# Reading a nanobody interface on an XRE family regulator

The starting design is a nanobody (VHH) that sits against a largely acidic, proline-containing surface of an XRE family transcriptional regulator from Gammaproteobacteria. All structures here are models, and whether a change helps or harms binding is a computed prediction, unverified by experiment.

Target sequence: MEFGDHIRRLRQKRYRVNRRYSIKRVAERIGLDPTDLDRIERNDMPPPEEEVIARLARDLGEDLDVLLALAGEMASDVRQTITRRPILFSELIRGLGDLPDKKLTLLVRKVRNSSV

Starting design: EVQLVESGGGLVQPGGSLRLSCAASGFTISDYGMSWVRQAPGKGLEWVSYITKSGFSKNYADSVKGRFTISRDNSKNTLYLQMNSLRAEDTASYYCARMPKGSARFDVWGQGTLVTVSS

Structure prediction before any mutation:
Amino acid sequence: MEFGDHIRRLRQKRYRVNRRYSIKRVAERIGLDPTDLDRIERNDMPPPEEEVIARLARDLGEDLDVLLALAGEMASDVRQTITRRPILFSELIRGLGDLPDKKLTLLVRKVRNSSV
Amino acid sequence: EVQLVESGGGLVQPGGSLRLSCAASGFTISDYGMSWVRQAPGKGLEWVSYITKSGFSKNYADSVKGRFTISRDNSKNTLYLQMNSLRAEDTASYYCARMPKGSARFDVWGQGTLVTVSS
């Protein structure tokens, strides 16, 4: 799914029940020209800069990491964490890459709930 | 002074290759998202390719996917566009452009370099 397609679907879903989610109103809230948001939604422009993606995520109620992944990015704080210890995180991520979602969810919960 | 200067354009036969360069001065290229945009004779601007400031993500217009590659060399403060399998419809002036922080538009543009694809 293209970044623009996902943004358009999220915005249109909200617009059906709340007129505040027209292209014009969303663009105004996040500090874009409405024409730019329209082009982004049609994939006639690249995904915008990360701070704009963050404003879109907040306005449309979408997870920032989901939108960044659709734009082919990762949050700057996550990238910095990985790049500070690249060998360890590369080994970890490669080791995790084939695990089913159930096992990954358990690991995430374990990390959140312990001092590892 | 903030400046972008493209080079590497020229005449090439269909199926050929060219590598465009864009030298940046007055700012650090890795602090910004950078793009290639083209304008065919008598046509409007068409976005071609984009690289995020992290360099982690590269995006391409459908018309060039699989044929063009954007890259940069931060030590030389330079953006590149490798163009392979060139077609007549790729004939255009090619511009590099900078996306400022917090923006969806490009604020600094080069003067362009002409690529002509013709037998």

Numbering runs sequentially along each chain and follows no antibody scheme.

The binder's W47 (framework), Y50 (CDR2) and F106 (CDR3) gather around target P46, in a loop that continues through P47, P48 and E49. CDR2 also reaches the target's A71 to E73 loop, while CDR3 meets L32, D33, D36 and R55. Each variant is built on, and compared with, the best design so far, called the reference.

## 1. What do T52->M and S57->A do together in CDR2?

The pair is predicted to improve binding. Binder T52 hydrogen-bonds to target E73, whereas M52 packs against E50 and E73. Binder A57 gives up serine's hydrogen bond to the target A71 backbone but rests on G72 and E73, and binder N59 now bonds to that backbone. Broader packing may explain the gain, though neither change can be credited alone. Both enter the reference.

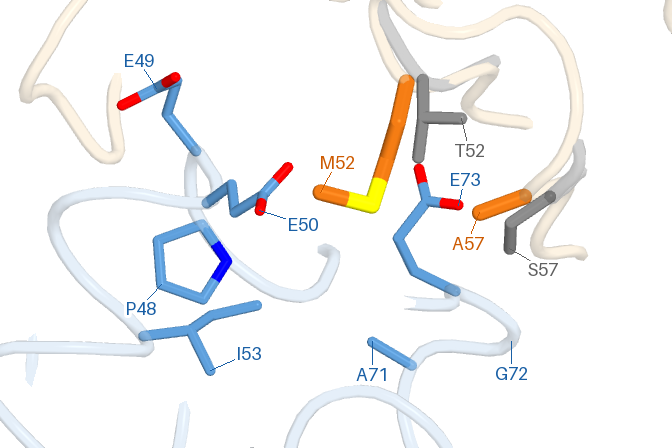
T52->M and S57->A near target E49, E50 and A71 to E73, with old side chains gray, new ones orange and target residues blue. Dashes in these pictures mark polar contacts in a single prediction; only those that persist from model to model count as bonds in the text.

## 2. How does the design respond to F56->V with R105->Q?

Predicted affinity is much lower, and the model cannot place the binder reliably. In the reference, CDR2's F56 only grazes target G72 to M74, while CDR3's R105 forms salt bridges with target D33 and D36. Neutral glutamine cannot supply that charge pairing, a plausible cause, although the valine may contribute too.

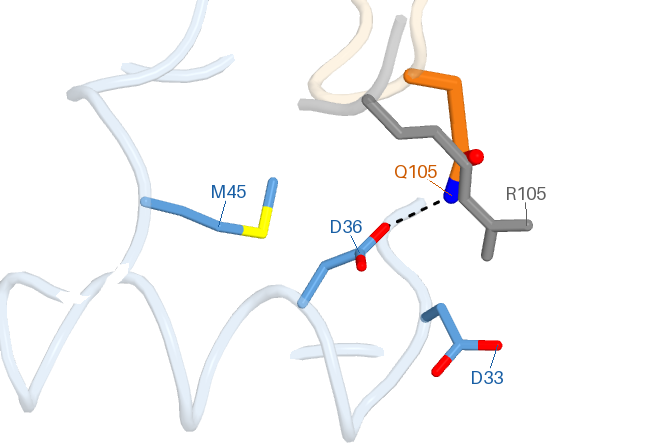
R105->Q with target D33, D36 and M45.

## 3. What follows from A104->G in CDR3?

This change is predicted to be severely damaging, and no dependable binding position emerges. Binder A104 packs its methyl group against target L32. Glycine removes that group and makes the backbone more flexible, and either effect could unsettle the loop.

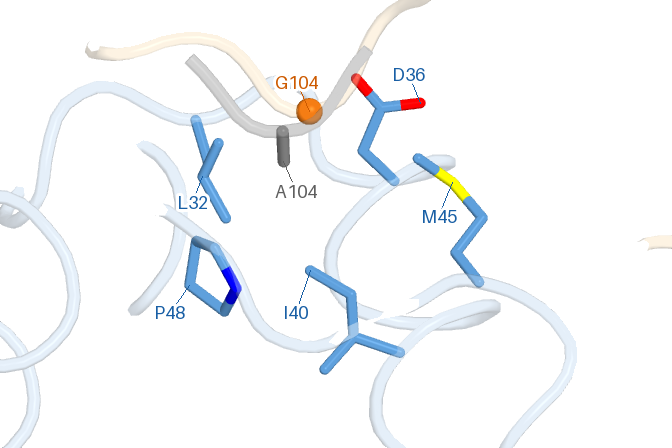
A104->G with target L32, D36, I40, M45 and P48.

## 4. How does A104->S fare?

Serine is predicted to impair binding greatly. It hydrogen-bonds to target D36, but the packing on L32 disappears. Together with the glycine result, this suggests that the position needs a small nonpolar contact, for which a hydrogen bond is a poor substitute.

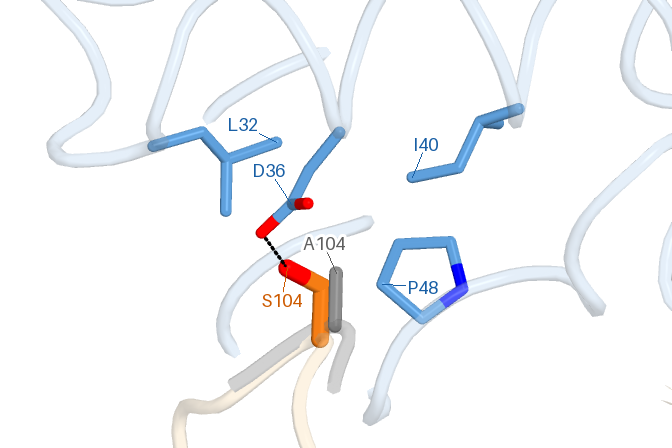
A104->S with target L32, D36, I40 and P48.

## 5. What is the effect of K53->E in CDR2?

Predicted affinity is far lower. Binder K53 forms a salt bridge with target E49, and glutamate puts a negative charge beside that same carboxylate. Attraction presumably turns into repulsion.

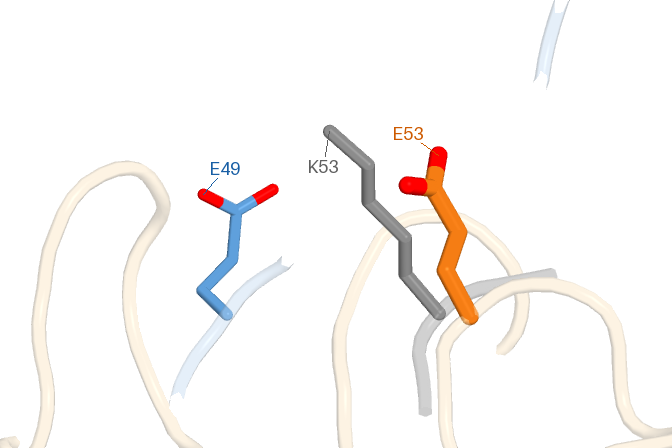
K53->E with target E49.

## 6. What happens with S103->I in CDR3?

The change is predicted to be highly damaging, leaving the binder's placement uncertain. Binder S103 pairs with target E49 through a hydrogen bond between their backbones. Isoleucine has the same backbone atoms, so that contact alone does not explain the result. Its bulky, branched side chain may crowd the loop out of position.

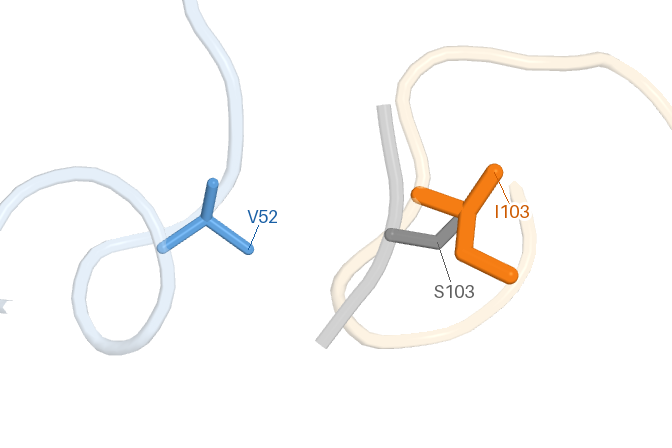
S103->I with target V52.

## 7. Where does M99->R take the design?

Arginine at this CDR3 position is predicted to improve binding greatly. Binder M99 packs on target P48 and E49, while R99 hydrogen-bonds to the backbone of P46 and P47. Proline has no backbone NH to donate, but its carbonyl is a good acceptor for arginine's guanidinium group, which probably underlies the gain.

The contacts around target E49 also rearrange. Binder Y50 gains a hydrogen bond to it, M52 shifts onto it from E50, and K53 trades its salt bridge for a backbone hydrogen bond, while G102 loses its bond to E49. R99 joins the reference.

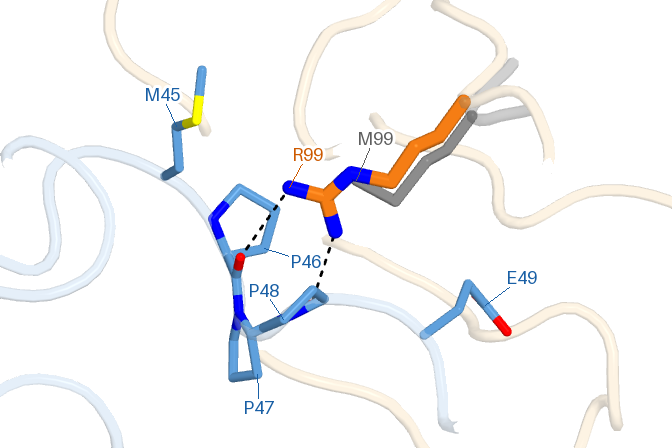
M99->R with target M45 to E49.

## 8. What does Y50->E do in CDR2?

It is predicted to impair binding severely, and the model settles on no trustworthy complex. Binder Y50 both packs on target P46 and hydrogen-bonds to E49. Glutamate has no ring to lay against the proline and would probably repel E49.

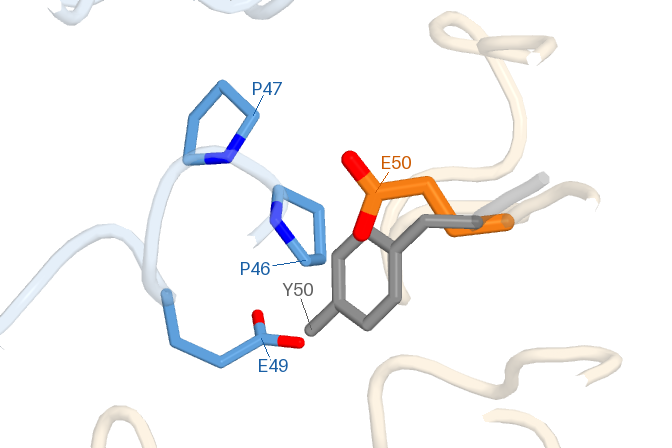
Y50->E with target P46, P47 and E49.

## 9. What comes of combining G33->D and Y50->W?

Predicted affinity is much lower, with no reliable docking arrangement. Binder G33, in CDR1, lies at the edge of contact with target E49, so aspartate could bring like charges together. Tryptophan, meanwhile, replaces tyrosine's hydroxyl-bearing ring with a larger one. This variant cannot separate the two effects.

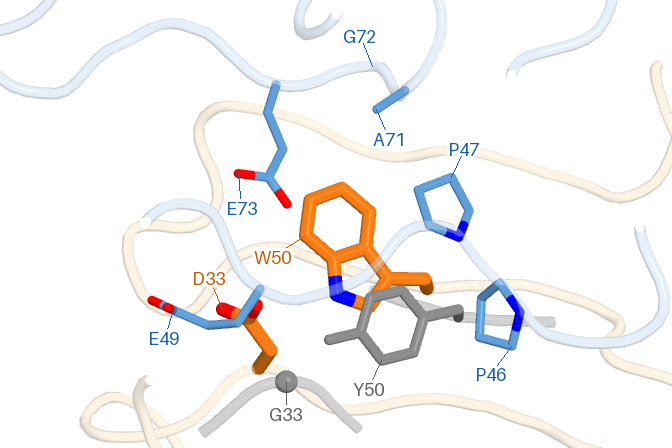
G33->D and Y50->W with target P46, P47, E49 and A71 to E73.

## 10. How do Y50->M and M52->H fare as a pair?

Together they are predicted to be very damaging. Binder M50 still packs on target P46 but makes no hydrogen bond to E49. H52 only brushes the target, where methionine packs on E49 and E73. Binder W47 also loses its contacts with target N43 and D44, and K53 its backbone bond to E49. New contacts from R99 and G102 apparently do not compensate.

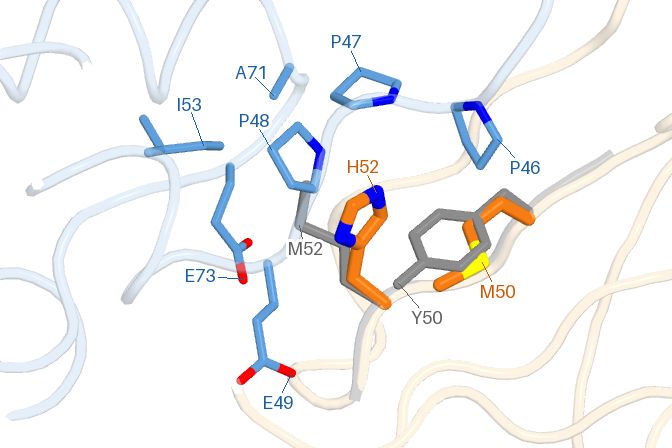
Y50->M and M52->H with target P46 to E49, I53, A71 and E73.

## 11. What does Y50->W do on its own?

Tryptophan alone is predicted to impair binding sharply. It covers target P46 and P47 but forfeits the hydrogen bond to E49, and binder W47 loses its hold on target N43 to M45. Extra aromatic surface seems unable to repay those losses. This change is thus enough for a large setback even without G33->D.

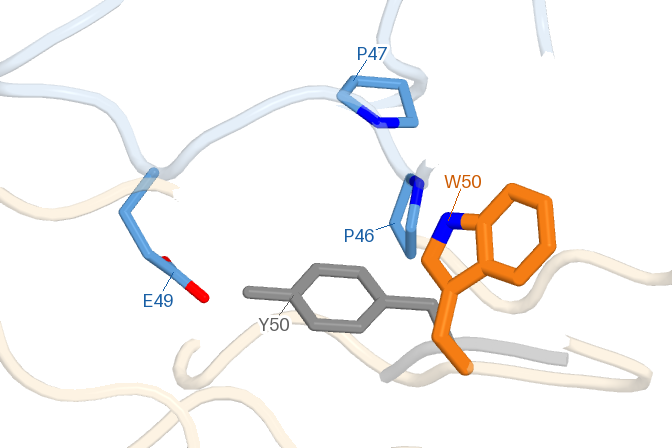
Y50->W with target P46, P47 and E49.

## 12. What is the result of M52->R?

The change is predicted to be tolerated, leaving binding about the same. Binder R52 gives up methionine's packing on target E49, but keeps that on E73, forms a salt bridge with it, and hydrogen-bonds to the backbone of P47 and P48. The cost of stripping water from a charged group may cancel these gains. The reference keeps M52.

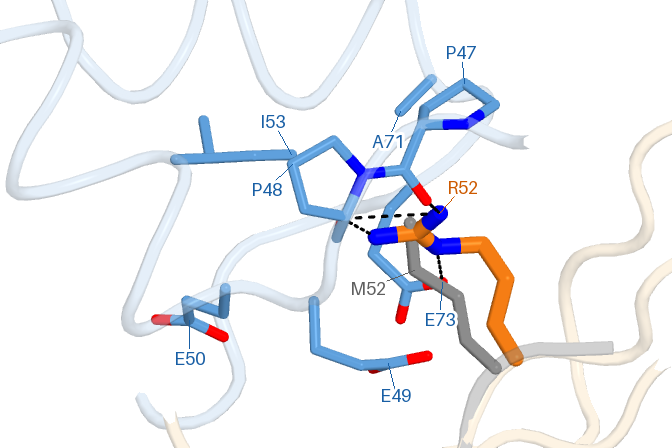
M52->R with target P47 to E50, I53, A71 and E73.

## 13. How does the design respond to Y50->F?

Predicted affinity is far lower. Phenylalanine differs from tyrosine only in lacking the hydroxyl, and it keeps the packing on target P46 while losing the bond to E49. Binder K53 also loses contact with E49, and W47 its bond to target N43, although R99 gains a salt bridge with E49. This is the clearest sign that the hydroxyl matters, and it fits every other replacement of Y50.

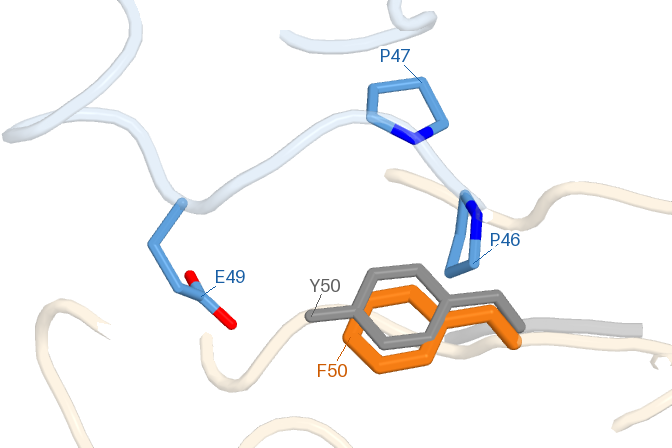
Y50->F with target P46, P47 and E49.

## 14. What happens with S54->K in CDR2?

Lysine is predicted to be strongly damaging. Binder S54 hydrogen-bonds to target E73, whereas K54 forms no salt bridge there and merely skims the positively charged target R79. A new backbone bond from binder A57 to E73 does not rescue it. A short hydrogen-bond donor seems to suit this spot better than a long cation.

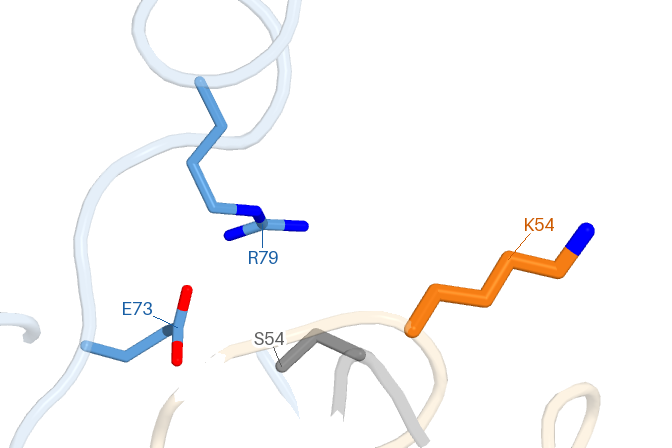
S54->K with target E73 and R79.

## 15. What do N59->G and R99->K do together?

They are predicted to impair binding heavily, and the complex is too uncertain to interpret. In the reference, CDR2's N59 packs on target P47 and bonds to the A71 backbone, and glycine has no side chain for either job. Lysine keeps the charge of binder R99 but lacks its broad, forked donor group. Either change could be responsible.

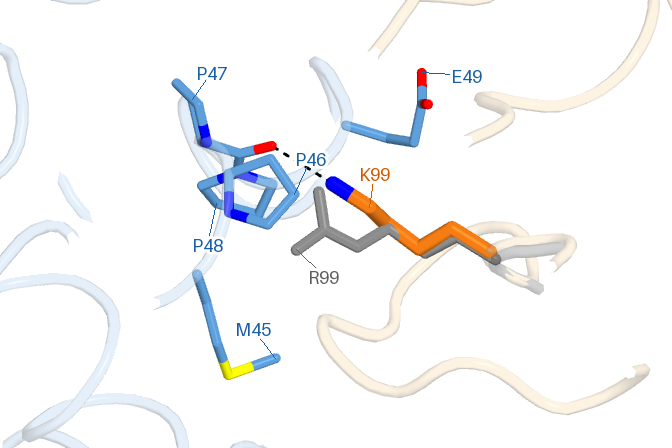
R99->K with target M45 to E49.

## 16. What is the effect of G102->E in CDR3?

This change is predicted to be advantageous. Binder G102 hydrogen-bonds to target R55 through its backbone, and glutamate preserves that bond while adding a salt bridge. Binder M52 and R99 also gain packing on target P47 and P48, respectively. The acid probably helps because it faces a positive residue on this otherwise largely acidic surface. E102 enters the reference.

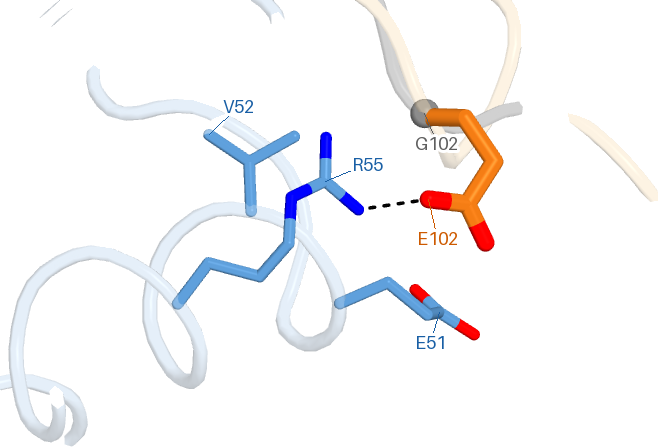
G102->E with target E51, V52 and R55.

## 17. What follows from N59->D?

Predicted affinity is much lower, and the model finds no convincing fit. Aspartate resembles asparagine in shape but lacks its side-chain NH2. If binder N59 donates to the carbonyl of target A71, aspartate would leave two acceptors facing each other and bring a charge up against target P47.

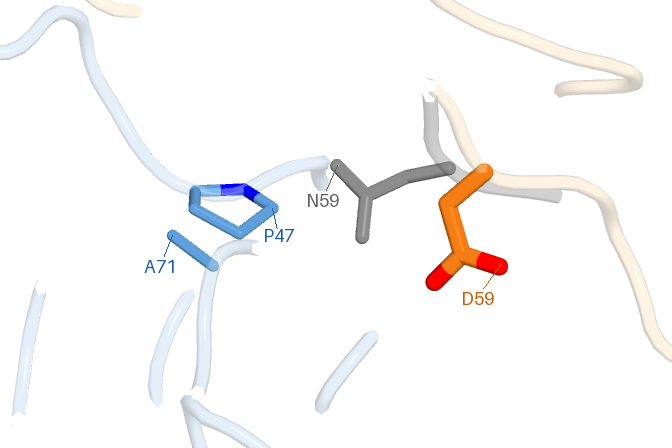
N59->D with target P47 and A71.

## The resulting design

The best design overall is variant 16, which carries T52->M, S57->A, M99->R and G102->E. Its predicted affinity is far higher than that of the starting design, and its interface is modelled with confidence.

Final design: EVQLVESGGGLVQPGGSLRLSCAASGFTISDYGMSWVRQAPGKGLEWVSYIMKSGFAKNYADSVKGRFTISRDNSKNTLYLQMNSLRAEDTASYYCARRPKESARFDVWGQGTLVTVSS

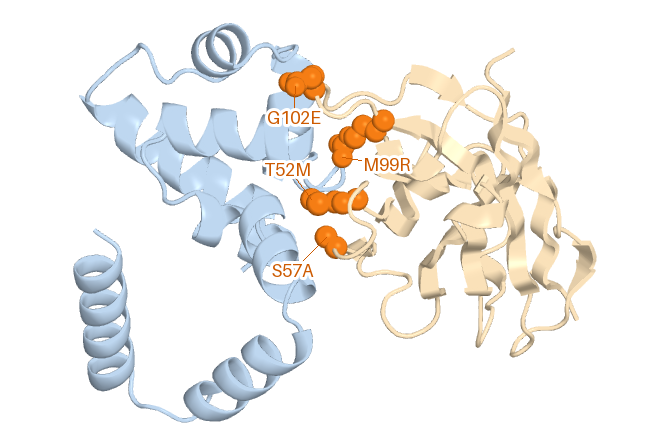
The whole final complex, with the target pale blue, the binder pale orange and side chains that differ from the start as orange spheres.

## What this target wants from a binder

The predictions favor a binder built around the target's P46 to E49 loop. Arginine at binder position 99 bonds to its backbone, and tyrosine at 50 supplies both a ring for P46 and a hydroxyl for E49. Binder W47 and F106 complete the packing around P46, though neither is varied here.

In CDR2, they favor a long side chain, methionine or arginine, at 52 and short or medium hydrogen-bond donors, S54 and N59, toward the target's A71 to E73 loop. A57 fits there too, but is tested only alongside M52. In CDR3, the preference is for a small residue at 103 and alanine at 104 against target L32.

Charges are best matched locally: binder E102 faces target R55, K53 pairs with target E51 in the final model, and R105 with target D33 and D36, although R105 is never changed alone. The predictions argue against acids at binder positions 50, 53 and 59, lysine at 54, isoleucine at 103, and any loss of the Y50 hydroxyl or of the nonpolar contact at 104.